The starting design was a 94-residue minibinder, modelled with its strands and loops lying against a largely helical, acidic face of a GA-like domain-containing protein from Gallibacterium anatis.

Starting design: MSADEIIELMAIALKEKMKKNPEFYEKMVEEMKENKDSLKVFPSGRVILRFFVDGIPQKNIAFIEDGEPTKVKVGMKEYSVEQLEKIKAILEAQ

Target: VETPKTDAEKAAEELVKAAETAEEKAQEALDKANEDSSITPEEKAAIEKANEDVKKAKEKAAEAVDDLPASDVKDSLKDRVDEVNP

Backbone model:
């Protein structure tokens, strides 16, 4: 039987989920822009803003995960954070 | 499986995804090939290539099961290896 996550692990996971959601939004914006033959200045600015949001969310998640005590949950959350682009 | 094989699968997927935008497809493939050494293997069974096209970050994923690729994701678009084999066959017939 797996032990329950701590409050700290739950909080860190929520930040990881936020980073993953931010990345999905950035990827959707990029795919939409790539449906055209060229990317407009407005589309480029929106993609750059979304990527900055991903960067901030990833940094915040990474900080929270790094503060966790060693555990399988910490290792799993580190891998999820590392998969987030940028 | 080699990095070259993974890049080829991603390129086939991109050609289908971007069939109406061949100029951008060519940029994507060029940048992928220049960055093949940046492929990163994750414990989740994902092999992820990260690169830039015109300063915009890109992420392509190959999903590996039992040492074999099963599908790729290019942007939000997913293609199974079976689909990619059919796409490749169609392209070679032209």
């Amino acid at each position: 039987v797996e032990t329950p996550k701590t409050d700290a692990e739950k909080a860190a996971e929520e930040l990881v989920k936020a980073a993953e959601t931010a990345e999905e939004k950035a990827q959707e914006a990029l795919d939409k822009a790539n449906e055209d033959s060229s990317i407009t200045p407005e589309e480029k600015a929106a993609i750059e803003k979304a990527n900055e949001d991903v960067k901030k969310a990833k940094e915040k998640a990474a900080e929270a995960v790094d503060d966790l005590p060693a555990s399988d949950v910490k290792d799993s959350l580190k891998d999820r954070v590392d998969e987030v682009n940028p | 499986m080699s990095a070259d094989e993974i890049i080829e699968l991603m390129a086939i997927a991109l050609k289908e995804k971007m069939k109406k935008n061949p100029e951008f497809y060519e940029k994507m493939v060029e940048e992928m090939k220049e960055n093949k050494d940046s492929l990163k293997v994750f414990p989740s069974g994902r092999v992820i290539l990260r690169f830039f096209v015109d300063g915009i970050p890109q992420k392509n994923i190959a999903f590996i099961e039992d040492g074999e690729p099963t599908k790729v994701k290019v942007g939000m678009k997913e293609y199974s290896v079976e689909q990619l084999e059919k796409i490749k066959a169609i392209l070679e017939a032209q």

Binder residues F42, S44, R46, I48, R50 and K59 gathered around target E83. Elsewhere, binder K17 and M76 met target D31, and binder I56 rested on target L30. All structures and outcomes here came from computation, not from bench measurements.

## Trial 1: I48V

I48V was predicted to be tolerated, with no gain, so the parent sequence stayed unchanged. Valine, one carbon shorter, still touched target E83 from strand 2, although binder S44 lost its hydrogen bond to that glutamate.

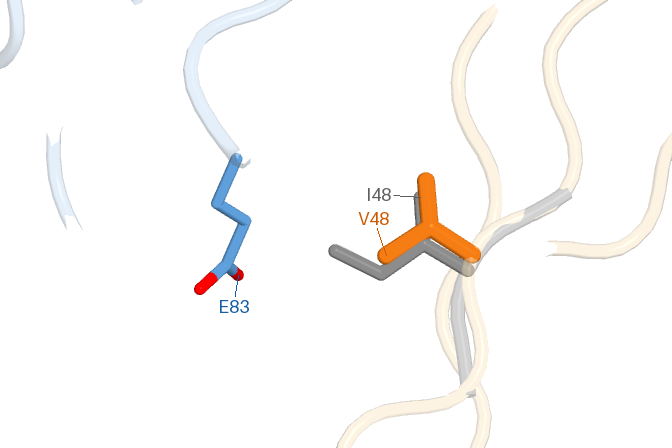
I48V beside target E83, with the old side chain gray, the new one orange and the target blue. Here and below, any dashes link polar atoms that lie close in one sampled model; the discussion ignores those that don't recur across predictions.

## Trial 2: I56V and K77I

I56V with K77I came out about level in the prediction and was not kept. Binder position 56, on strand 3, traded target L30 for I39, while position 77 gave up a marginal contact with target D31. Other contacts formed and broke, perhaps cancelling out.

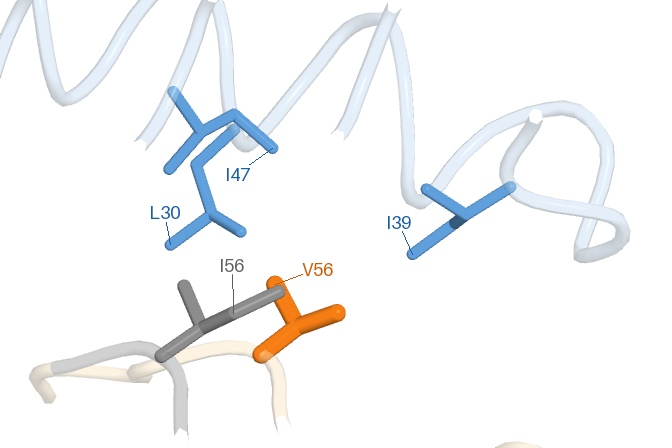
I56V with target L30, I39 and I47.

## Trial 3: R50N and G75I

R50N with G75I was disfavored by the calculation, and the variant could not be placed reliably. Binder R50, on strand 2, had hydrogen-bonded to the backbone of target D82 and E83, and loop residue G75 had grazed target Q27 and D31. Asparagine may have lacked reach, or isoleucine may have crowded the loop.

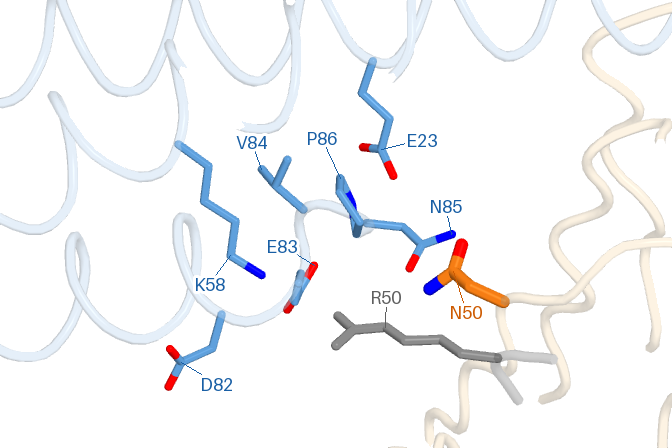
R50N laid onto the parent's pose, with target E23, K58 and D82 through P86.

## Trial 4: F24A

F24A was predicted to bind far better and became the parent sequence. The phenylalanine on helix 2 had leaned on target N34, whereas alanine made no lasting contact. Binder M76 gained packing against target E24, and binder N21 lost a hydrogen bond. Removing the ring may have let the binder settle better, though these modest changes hardly explain so large a gain.

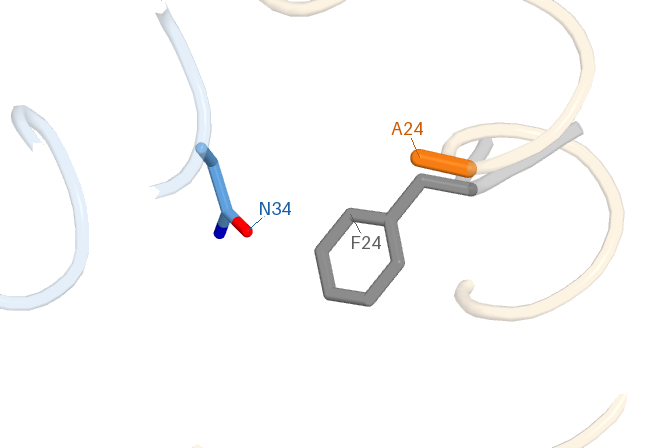
F24A beside target N34.

## Trial 5: K40E and R46Q

K40E with R46Q came out far behind in the prediction, leaving no trustworthy pose. Binder R46 had formed a salt bridge with target E83, while K40, on strand 1, had only brushed target P86. Both substitutions removed positive charge near an acidic patch, a plausible cause, but their effects were not separated.

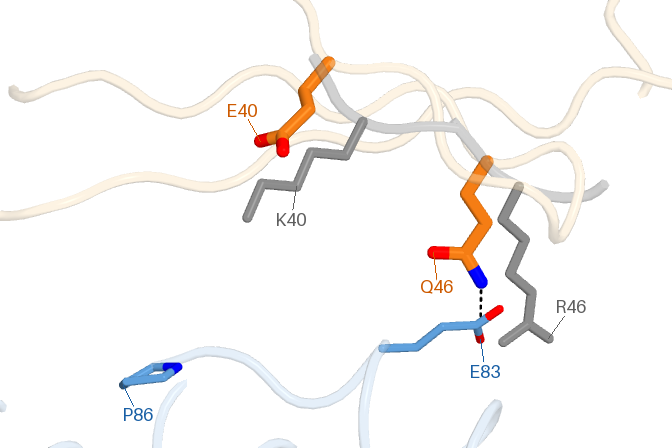
R46Q and K40E with target E83 and P86.

## Trial 6: I48V

I48V, now on the parent sequence carrying F24A, was predicted to be severely damaging. Isoleucine had packed against target E83 and P86, and valine held neither steadily. Unlike in the starting design, the shorter side chain apparently could not span the gap.

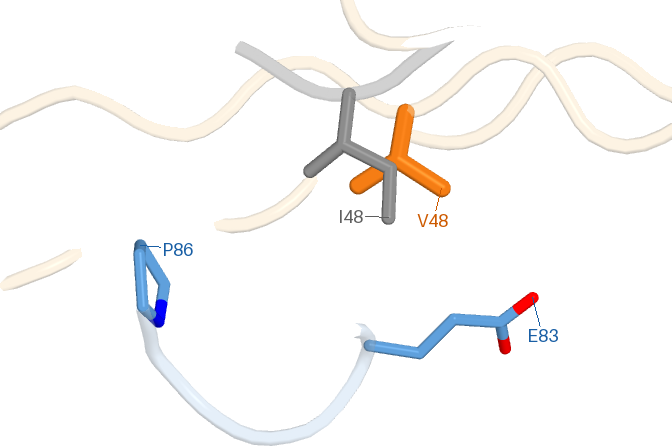
I48V with target E83 and P86.

## Trial 7: R50K and K77R

R50K with K77R was expected to give a much weaker binder, and its placement was uncertain. Binder R50 had hydrogen-bonded to target N85 and lain against N85 and P86, while binder K77 scarcely reached target D31. Both substitutions preserved charge, suggesting that shape or hydrogen-bond geometry mattered.

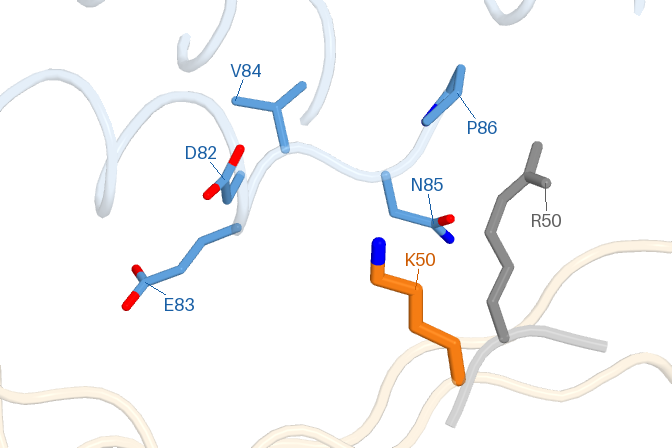
R50K with target D82 through P86.

## Trial 8: K77R

K77R alone was predicted to bind worse. Arginine on strand 5 skimmed target D31 as lysine had, but binder M76 lost target E24. Binder R50 left target P86 for the backbone of D82 and E83, near the target's positive K58. The drop was smaller than with the pair, suggesting that R50K had added its own penalty.

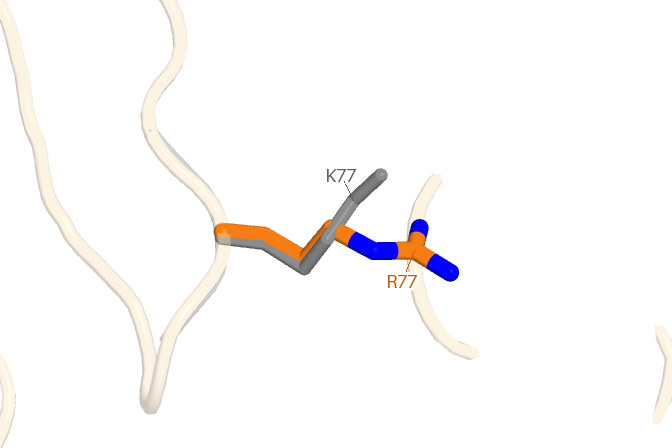
K77R, with no target residue close enough to draw.

## Trial 9: M18L and V81I

M18L with V81I was favored by the calculation, and both joined the parent sequence. Leucine on helix 1 came just within reach of target N34, while position 81 on helix 3 stayed off the interface. Binder K17 and K59 gained packing against target D31 and P86, respectively. The benefit may have been indirect, through the binder's own packing, and neither substitution can be credited alone.

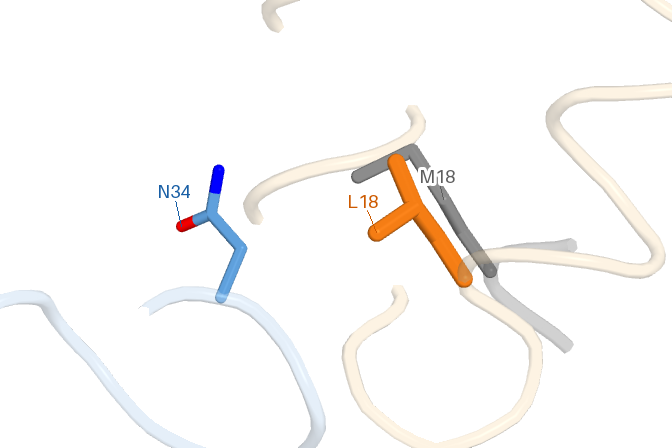
M18L beside target N34.

## Trial 10: D4E and I48V

D4E with I48V was strongly disfavored by the calculation. Position 4, on helix 1, had no steady target contact either way, and valine still met target E83. Binder K17 and K20 lost their packing against target D31 and D36, and binder R50 neared target K58. These shifts may have contributed, but contacts at the substituted positions do not explain the result.

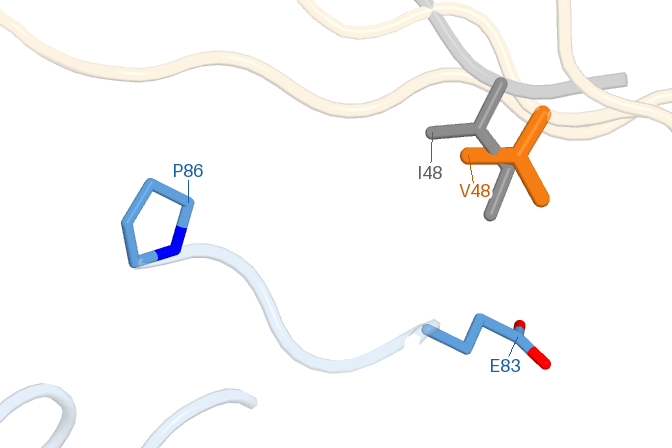
I48V with target E83 and P86.

## Trial 11: I48V and N60H

I48V with N60H came out ahead in the prediction, and both were carried forward. Valine kept the contact with target E83, while position 60 on strand 3 engaged no target residue before or after. Binder K40 gained a salt bridge to target D82, and binder R50 moved its hydrogen bond from target N85 to the D82 backbone. This may have outweighed R50's approach to target K58 and the lost bond from binder S44 to target E83. N60H was never tried alone, so its share is uncertain.

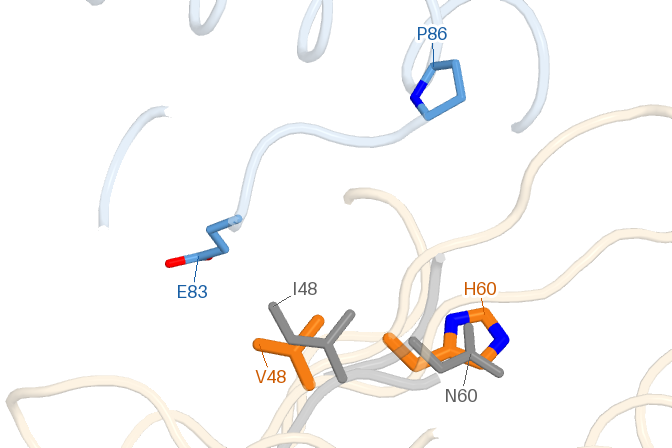
I48V and N60H with target E83 and P86.

## Trial 12: A24Q and Q58K

A24Q with Q58K was predicted to bind far worse, with no dependable pose. Binder A24 had lightly touched target N34, and binder Q58 had bonded through its backbone to target N85. Renewed bulk at position 24 would fit the F24A result, but the new charge on strand 3 could also have been responsible.

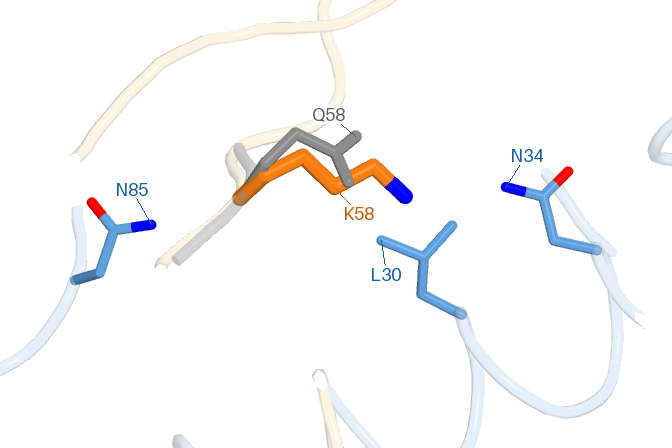
Q58K laid onto the parent's pose, with target L30, N34 and N85.

## Trial 13: M76K and K77S

M76K with K77S was predicted to be highly damaging. Lysine kept the loop's contacts with target Q27, E28 and D31 but lost methionine's packing against target E24, and serine remained marginal at D31. Binder K73 gained a salt bridge to target E24, while binder K40 lost its bridge to target D82. Despite the surrounding acids, position 76 may suit a nonpolar side chain lying along their carbon stems.

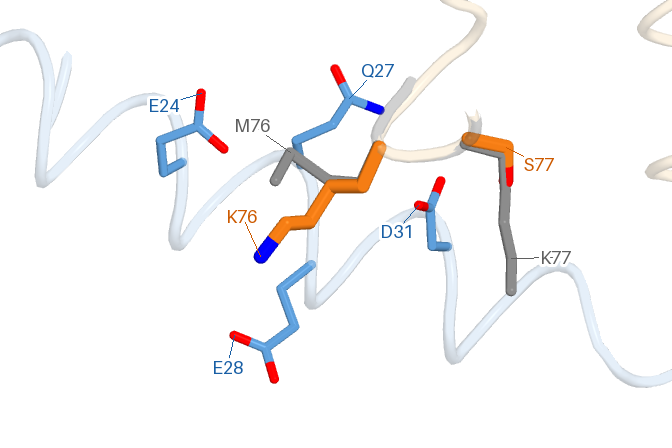
M76K and K77S with target E24, Q27, E28 and D31.

## Trial 14: R46I and I56V

R46I with I56V fell far behind in the prediction, and no convincing complex emerged. Isoleucine could not replace binder R46's salt bridge to target E83, and valine shortened a side chain that had touched target L30 and K44. I56V had been tolerated in an earlier pair, which casts suspicion on R46I, although the parent sequence differed.

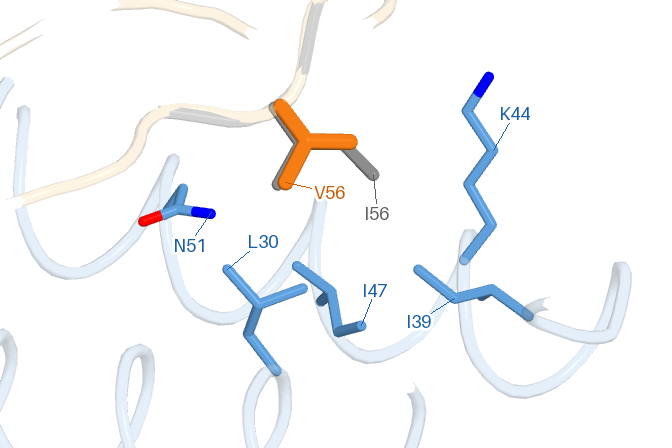
I56V laid onto the parent's pose, with target L30, I39, K44, I47 and N51.

## Trial 15: K59F and M76L

K59F with M76L was expected to make a far weaker binder, and its pose was unresolved. Binder K59, on strand 3, had formed salt bridges with target E23 and E83 and bonded to the E83 backbone, none of which a phenyl ring can do. Branched leucine may also have fitted poorly where methionine had stretched along the target helix.

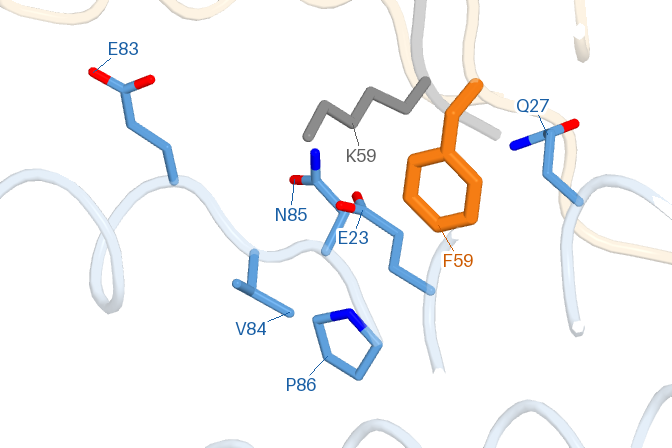
K59F with target E23, Q27 and E83 through P86.

## Trial 16: G75R

G75R was heavily disfavored by the calculation and yielded no reliable placement. The binder's glycine had sat just against target Q27 and D31. Arginine might have paired with that aspartate, but it probably lacked room or distorted the loop carrying binder M76.

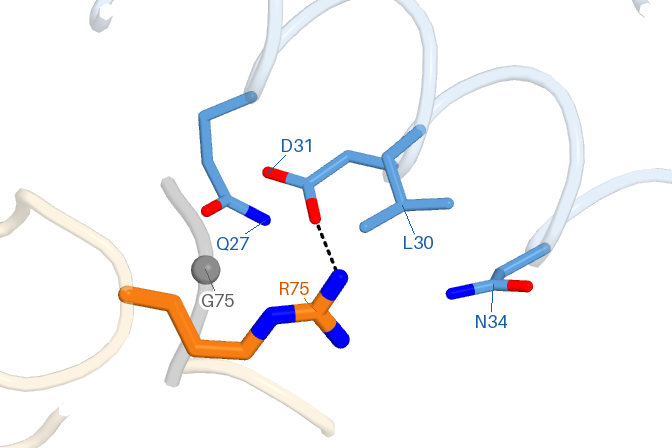
G75R with target Q27, L30, D31 and N34.

## The resulting design

The best design came from trial 11 and carried M18L, F24A, I48V, N60H and V81I. It had a confidently modelled interface and was predicted to bind far better than the start.

Final design: MSADEIIELMAIALKEKLKKNPEAYEKMVEEMKENKDSLKVFPSGRVVLRFFVDGIPQKHIAFIEDGEPTKVKVGMKEYSIEQLEKIKAILEAQ

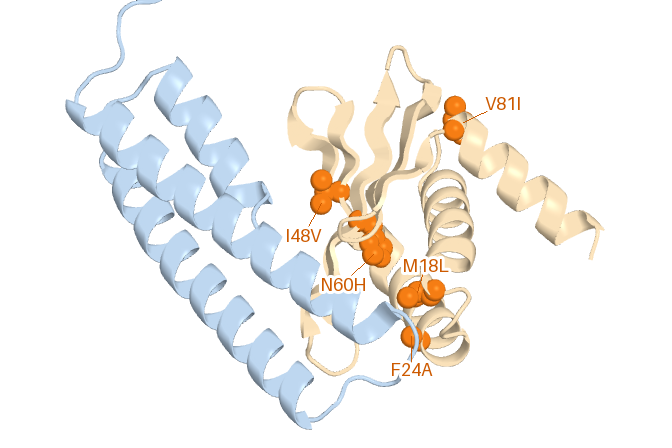
The final complex, with the target pale blue, the binder pale orange and the substituted side chains as orange spheres.

The predictions favored positive binder side chains facing the target's acids: K40 at D82, R46 at E83, K59 between E23 and E83, and the unvaried K17 at D31. They also favored keeping binder R50 along the target backbone, with nonpolar M76 and I56 against the target's helices. Much of this evidence came from paired substitutions.

The clearest single gain was a small side chain at binder position 24, while the choice of isoleucine or valine at 48 depended on the surrounding sequence. On these predictions, the changes to avoid in the binder were bulk at 24 or 75, arginine at 77, replacing R50 or M76, and removing positive charge near target E83.